Changing a Minibinder for HslV, One Variant at a Time

The target is the ATP-dependent protease subunit HslV from Syntrophomonas wolfei subsp. wolfei.

Target sequence: MFQATTIIAVRKGQQTAIAGDGQVTLGQNTIMKQNATKIRRLYEGKVIAGFAGAVADAFTLFAKFEEKLKQAGGNLSKAAVEIAREWRSDRILRRLEALLIVADAEKIFIVSGSGELIEPDDGIAAIGSGGAYALAAARALNAFSELNAREIAVESLKIASGICVYTNEQISVEVIEK

Starting minibinder, the first template: SPEAEGLTLEEFVDRSTNAVMRAFEEVHQRFLAENRGDDSPEYRRVLEDLSPEGLARKRRFARRSFRAIYAAQ

The structures and the verdicts on binding below all come from a computational model that scores predicted interfaces; none of them is measured.

What happens when the binder's Phe61, on helix 3, becomes tyrosine, Phe61Tyr?

Result: the change is disfavored by the calculation, and the template keeps Phe61. In the template, this phenylalanine rests against the target's Ile159 and Gly162. The tyrosine keeps both contacts, and its side chain adds a hydrogen bond to the backbone of the target's Lys158. On paper that is a gain, yet the variant ranks lower. Perhaps the hydroxyl loses about as much by leaving water as it earns from its new partner.

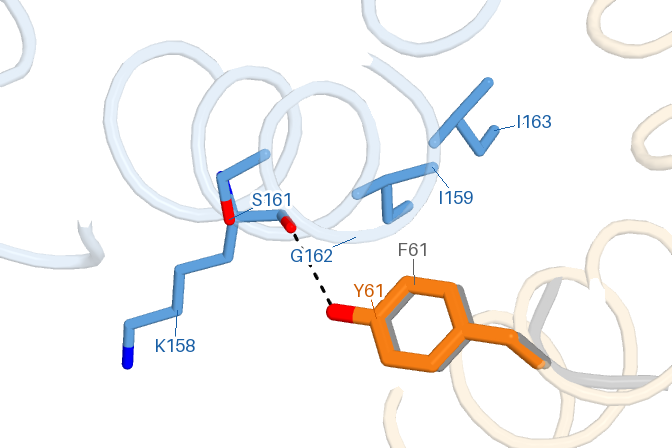
Close-up of Phe61Tyr, with the old side chain in gray, the new one in orange and the target's residues, among them Lys158, Ile159 and Gly162, in blue. The close-ups each come from a single predicted structure, whose polar contacts are dashed; a bond that most other predictions lack is treated as absent in the text.

Next door on helix 3 is the binder's Ala62. What does a glutamate do there, as Ala62Glu?

Result: this one is strongly disfavored by the calculation, so Ala62 stays. The alanine sits at the edge of the interface, with only marginal contact to the target's Ile163. With glutamate in its place, the model no longer settles on a reliable interface, so there are no new contacts to read. A likely reason is charge: Ile163 is purely hydrocarbon in its side chain and offers a carboxylate nothing in return for lost water.

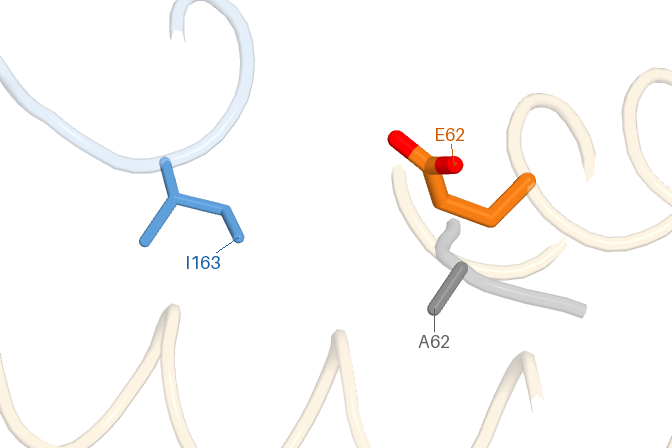
Close-up of Ala62Glu beside the target's Ile163.

How does the binder's helix 1 take a large aromatic side chain in place of a small one, in Ala23Tyr?

Result: the calculation strongly disfavors the variant, and the template is unchanged. Ala23 lies against the target's Ala132, one small side chain meeting another. Once tyrosine replaces it, the predicted interface loses its confidence altogether. The simplest inference is size: a bulky ring probably cannot fit where two alanines meet without pushing the helix away from the target.

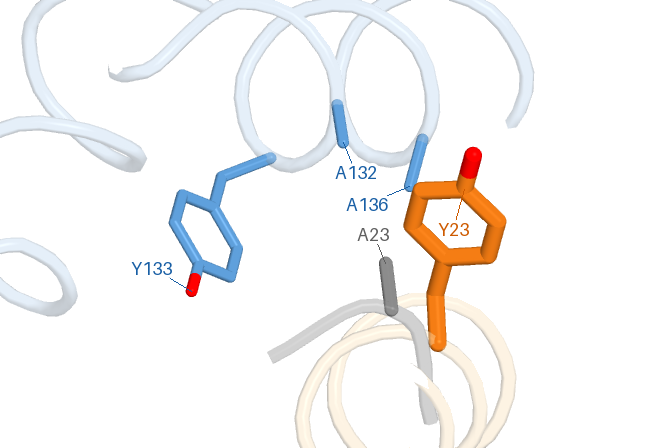
Close-up of Ala23Tyr, with the target's Ala132, Tyr133 and Ala136.

Three changes now come together: Ser1His in the binder's first loop, and Phe12Trp and Ala19Lys on helix 1. How does the combination fare?

Result: it is strongly disfavored by the calculation, and none of the three is carried forward. In the template, Phe12 lies against the target's Phe144, while Ser1 only grazes Ala143 and Ser145, and Ala19 only grazes Ala136. The variant has no dependable predicted interface. All three new side chains are larger than the old ones, so crowding is a plausible cause, but the trial cannot say which change does the harm.

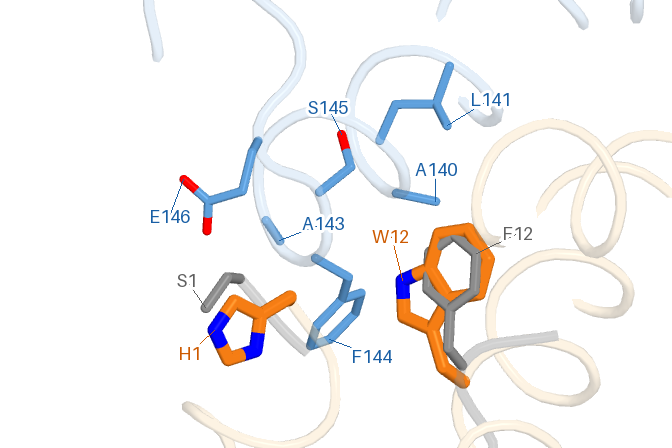
Close-up of Ser1His and Phe12Trp, with target residues including Ala143, Phe144 and Ser145.

What if the binder's Arg30, on helix 1, is cut back to alanine, Arg30Ala?

Result: the change is favored by the calculation, and Ala30 joins the template. The contacts do not explain why. Arg30 has no lasting contact with the target, and neither does the alanine that replaces it. Any benefit must be indirect, perhaps through the binder's own helix, since alanine suits helices well. That remains a guess.

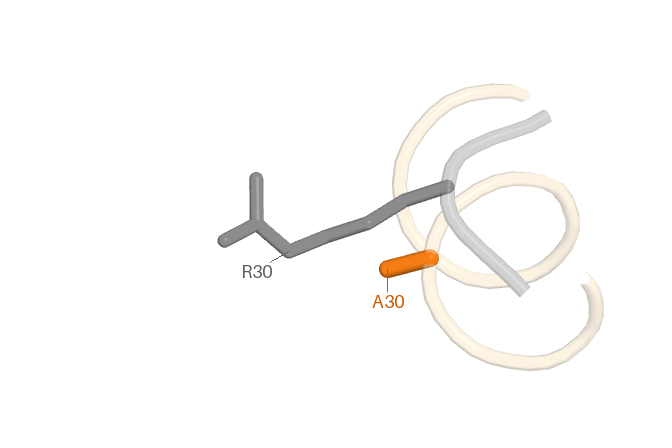
Close-up of Arg30Ala, where no target residue is close enough to be drawn.

With Ala30 in place, what do Phe31Arg on helix 1, Arg45Thr on helix 2 and Gln73Pro in the closing loop do together?

Result: the trio is strongly disfavored by the calculation, and the template stands. Of the three original residues, Gln73 has the most to lose. It touches the target's Ser145 and Glu146, and its side chain hydrogen-bonds to the backbone of Glu146. Proline's side chain cannot form such a bond, which may be part of the problem. Arg45 makes only slight contact with the target's Val165 and Tyr166, and Phe31 has no steady contact at all. The interface is no longer confidently predicted, and the blame cannot be divided among the changes.

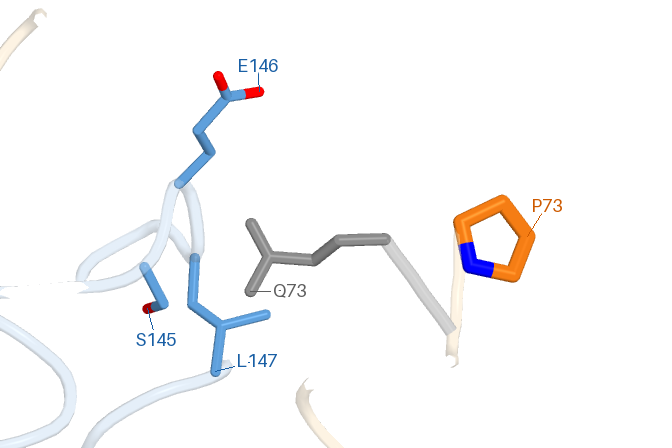
Close-up of Gln73Pro, with the target's Ser145, Glu146 and Leu147.

Can milder swaps be made together: Glu42Asp on helix 2, with Lys58Arg and Phe66Leu on helix 3?

Result: the calculation neither favors nor disfavors this variant, and the template is kept as it is. Residue 42 lacks a steady target contact before and after. Arg58 repeats what Lys58 does, touching the target's Ile163 and hydrogen-bonding to its backbone, as might be expected when one positive charge replaces another. Leu66 keeps Leu141 and Ile159 but gives up Ala137. Meanwhile the binder's Tyr70 gains a hydrogen bond to the backbone of the target's Ala140 and contacts with Leu141 and Phe144. Those gains may offset the smaller side chain at 66.

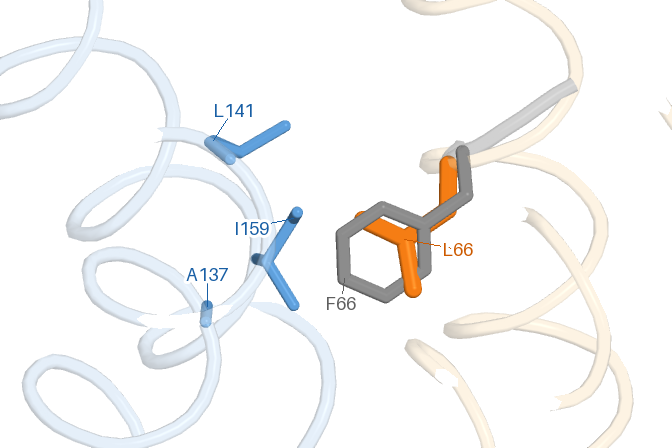
Close-up of Phe66Leu, with the target's Ala137, Leu141 and Ile159.

What does a single added hydroxyl do at the binder's position 12, on helix 1, in Phe12Tyr?

Result: the calculation favors it, and Tyr12 enters the template beside Ala30. The local contacts alone would not suggest this. Phe12 touches the target's Leu141 and Phe144, whereas Tyr12 holds only Phe144, and the binder's Leu7 loses its own contact with Phe144. Elsewhere there are gains: Phe66 reaches the target's Ala140, and Tyr70 reaches Leu141 and hydrogen-bonds to the backbone of Ala140. One inference is that position 12 is partly open to water, where a polar group costs little.

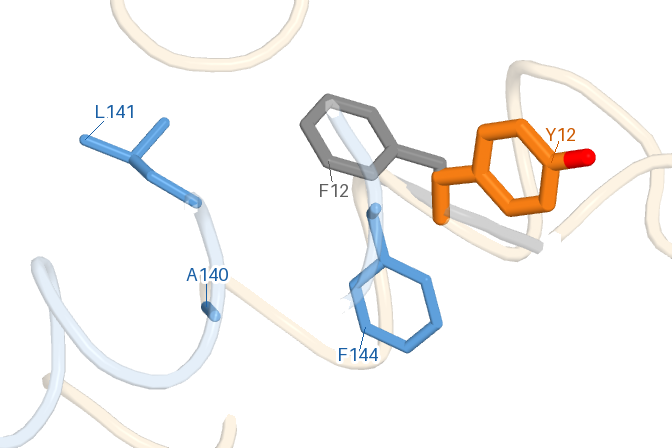
Close-up of Phe12Tyr, with the target's Ala140, Leu141 and Phe144.

Phe61Tyr returns, now on a template carrying Ala30 and Tyr12. Does the new background matter?

Result: this time the change makes no real difference by the calculation, so Phe61 remains. The contacts are the same as in the first attempt: Tyr61 stays against the target's Ile159 and Gly162 and hydrogen-bonds to the backbone of Lys158. Only the verdict has moved, from worse to level. The cost of the hydroxyl seems to depend on the rest of the binder, though the contacts do not show how.

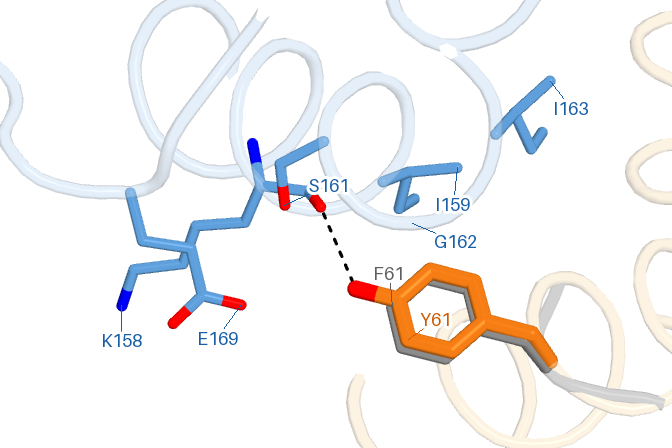
Close-up of Phe61Tyr on the updated template, with target residues including Lys158, Ile159 and Gly162.

What if Phe61Tyr is joined by Tyr12Lys on helix 1 and Ala62Leu on helix 3?

Result: the combination is favored by the calculation, and Lys12, Tyr61 and Leu62 all enter the template. Lys12 still lies against the target's Phe144, which its long carbon chain allows. Tyr61 now hydrogen-bonds to the backbone of both Lys158 and Ile159 and touches Ile163 as well as Ile159 and Gly162. Leu62 gains a contact with Ile163, a natural match of one greasy side chain with another. The binder's Glu3 and Leu7 also pick up Ala143 and Phe144, while Ser65 loses Ile159 and Ile69 loses Leu147. The three changes share the credit, because no variant separates them on this template.

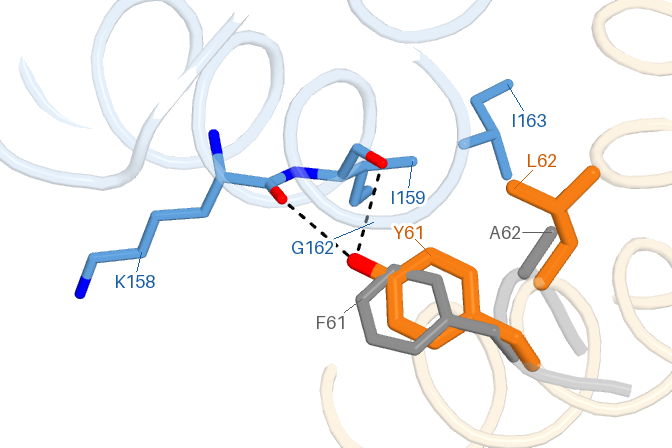
Close-up of Phe61Tyr and Ala62Leu, with the target's Lys158, Ile159, Gly162 and Ile163.

Does one extra carbon on helix 1 of the binder, in Val13Ile, register at all?

Result: the calculation sees no meaningful difference, and Val13 stays. Neither side chain has a steady contact with the target. Valine and isoleucine are also close in shape and equally nonpolar, so a flat outcome is easy to accept.

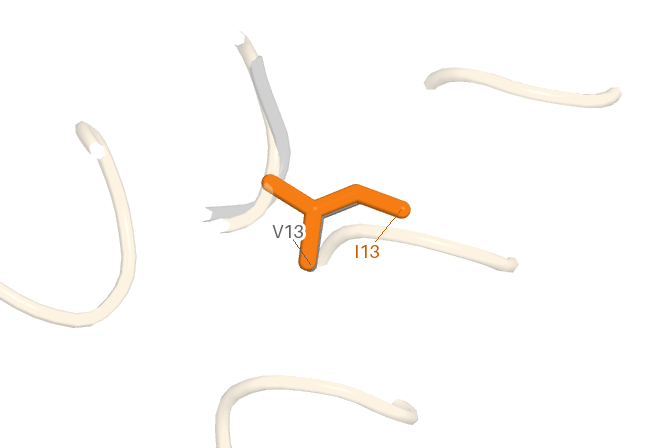
Close-up of Val13Ile, where no target residue is close enough to be drawn.

What follows from removing a negative charge on helix 2 of the binder, in Glu42Gln?

Result: the variant is level with the template by the calculation, and Glu42 is retained. In the current template, Glu42 hydrogen-bonds to the target's Tyr166. Glutamine could in principle form such a bond too, but here it has no lasting contact with the target. Since losing the bond costs nothing noticeable, it is probably a weak contributor, perhaps because water can take its place.

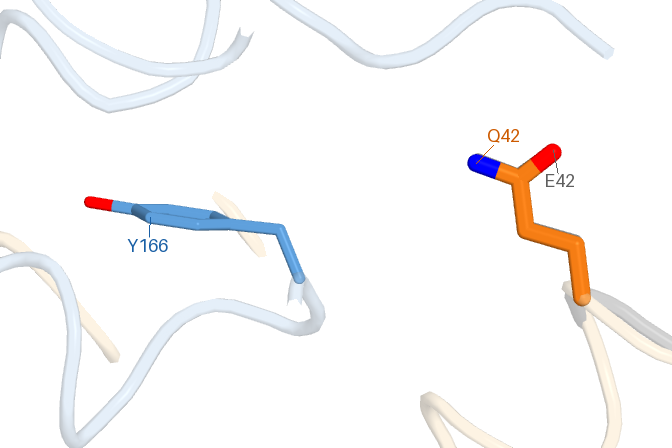
Close-up of Glu42Gln beside the target's Tyr166.

Also on helix 2, what does a full reversal of charge do, in Arg45Glu?

Result: again the calculation shows no clear preference, and Arg45 remains. The arginine only brushes the target's Tyr166, and the glutamate loses even that. A side chain with so little contact has little to give up, which would explain why even opposite charges come out alike.

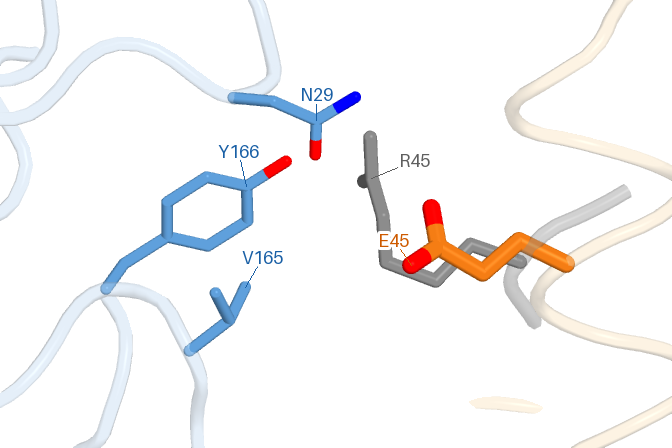
Close-up of Arg45Glu, with the target's Asn29, Val165 and Tyr166.

The opposite reversal is available in the binder's first loop. How does Glu3Lys compare?

Result: it is neither favored nor disfavored by the calculation, and the template keeps Glu3. The glutamate lies against the target's Ala143, and the lysine has no steady contact there. Alanine's side chain is small and uncharged, so it probably gives neither charge much to hold.

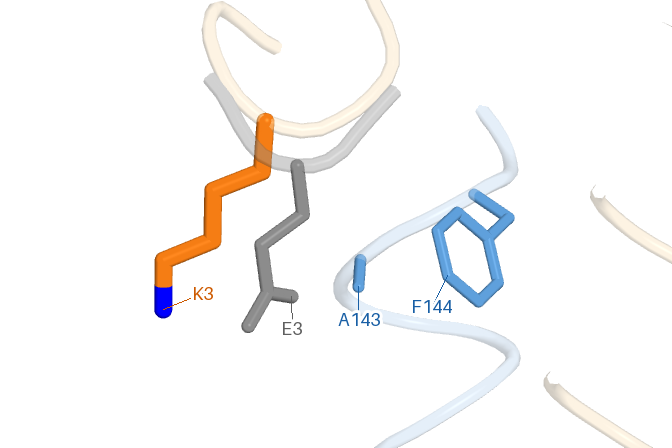
Close-up of Glu3Lys, with the target's Ala143 and Phe144.

Can the binder's helix 3 take a still larger aromatic at position 66, in Phe66Trp?

Result: the calculation places it level with the template, and Phe66 stays. Trp66 touches the same four target residues as Phe66: Ala137, Ala140, Leu141 and Ile159. The surroundings shift, however. Arg45 gains a hydrogen bond to the target's Tyr166, while Leu62 loses Ile163, Ile69 loses Glu155 and Tyr70 loses Leu141. The larger ring may fit only by nudging its neighbors, leaving no net advantage.

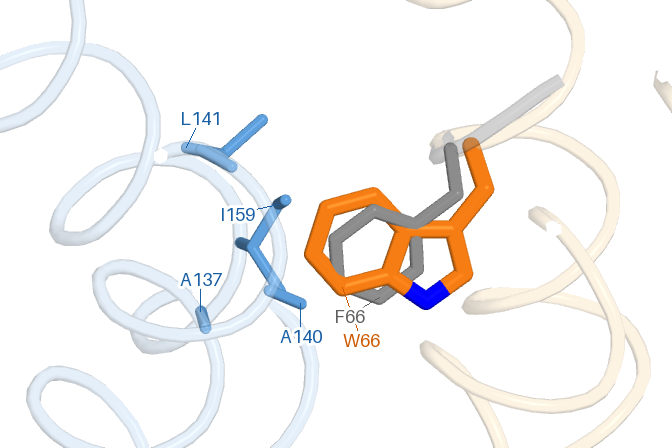
Close-up of Phe66Trp, with the target's Ala137, Ala140, Leu141 and Ile159.

Three more changes arrive together: Phe24His on helix 1, with Ile69Leu and Tyr70Phe on helix 3. Where does this leave the binder?

Result: about where it was, by the calculation, so none is adopted. His24 still touches the target's Tyr133 and Ile163, and Leu69 still touches Leu141 and Glu155. Phe70 keeps Leu141, Phe144 and Ser145 but, lacking a hydroxyl, loses the hydrogen bond to the backbone of Ala140. His28 also loses its hydrogen bond to Tyr133, while Lys58 gains one to the backbone of Ile163. These effects may cancel, but the trial cannot weigh them separately.

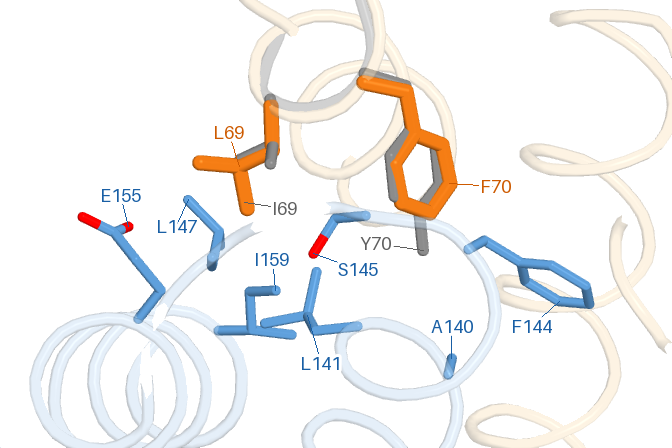
Close-up of Tyr70Phe and Ile69Leu, with target residues including Ala140, Leu141, Phe144 and Glu155.

What do Ala4Arg in the binder's first loop and Ala19Tyr and Ala23Gly on helix 1 do as a set?

Result: the set is disfavored by the calculation, and the template is left alone. Arg4 looks productive: it keeps the target's Phe144, hydrogen-bonds to the backbone of Ser145 and forms a salt bridge with Glu146. Tyr19 settles against Ala136 and Arg139. Against that, Gly23 loses the contact with Ala132, and Glu3 loses Ala143. Glycine also tends to loosen helices, which may outweigh the additions, though the changes are not tested apart.

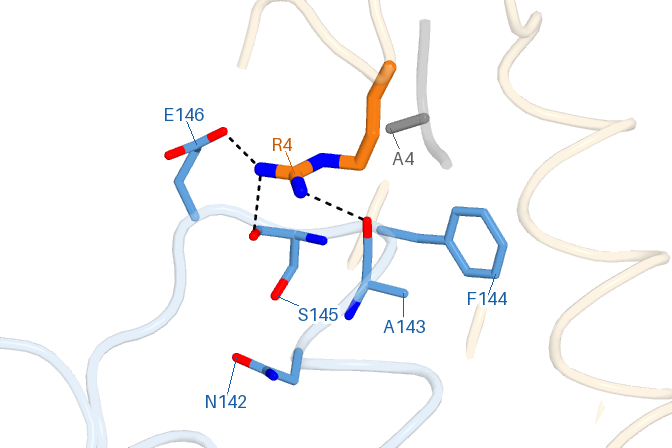
Close-up of Ala4Arg, with target residues including Phe144, Ser145 and Glu146.

The best design is therefore the template as it now stands: the starting binder with Arg30Ala, Phe12Lys, Phe61Tyr and Ala62Leu. The calculation strongly favors it over the start, and its predicted interface is confident.

Final sequence: SPEAEGLTLEEKVDRSTNAVMRAFEEVHQAFLAENRGDDSPEYRRVLEDLSPEGLARKRRYLRRSFRAIYAAQ

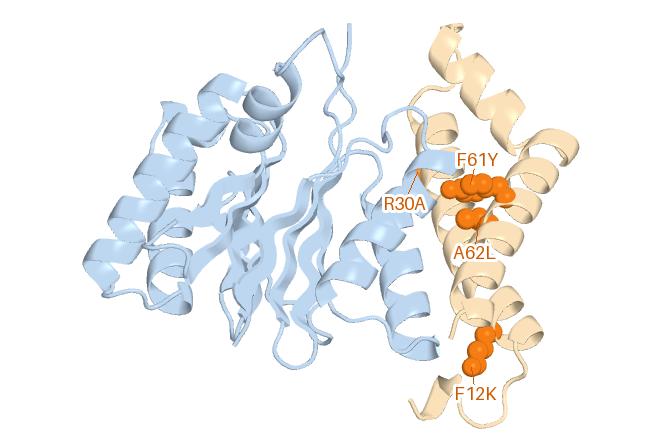
The whole final complex, with the target in pale blue, the binder in pale orange and the side chains that differ from the start as orange spheres.

What, then, does this target want from a binder? The predictions favor a mostly greasy surface on helices 1 and 3. Position 66 needs a sizeable nonpolar side chain to cover the target's Ala137, Leu141 and Ile159; phenylalanine and tryptophan come out level, and leucine does too, though only alongside other changes. Position 23 calls for something small against Ala132. Tyrosine is strongly disfavored there, and glycine appears only in a losing set, so alanine is the safe choice.

Near Ile163, position 62 should avoid glutamate's charge, while leucine belongs to a favored combination. Position 61 wants an aromatic ring against Ile159 and Gly162, but whether tyrosine's hydroxyl helps depends on the background. Position 12 needs reach toward Phe144 and accepts polarity: tyrosine is favored alone, and lysine as part of a set. In the last loop, Gln73 is worth keeping for its bond to the backbone of Glu146, although proline was tried only in company.

Positions 3, 42 and 45 appear forgiving, since losing their contacts changes little. Arg30Ala is a reminder that a residue far from the target can still matter to the prediction. The broader caution is that an added hydrogen bond does not guarantee a better design: what it costs, and what moves around it, count too.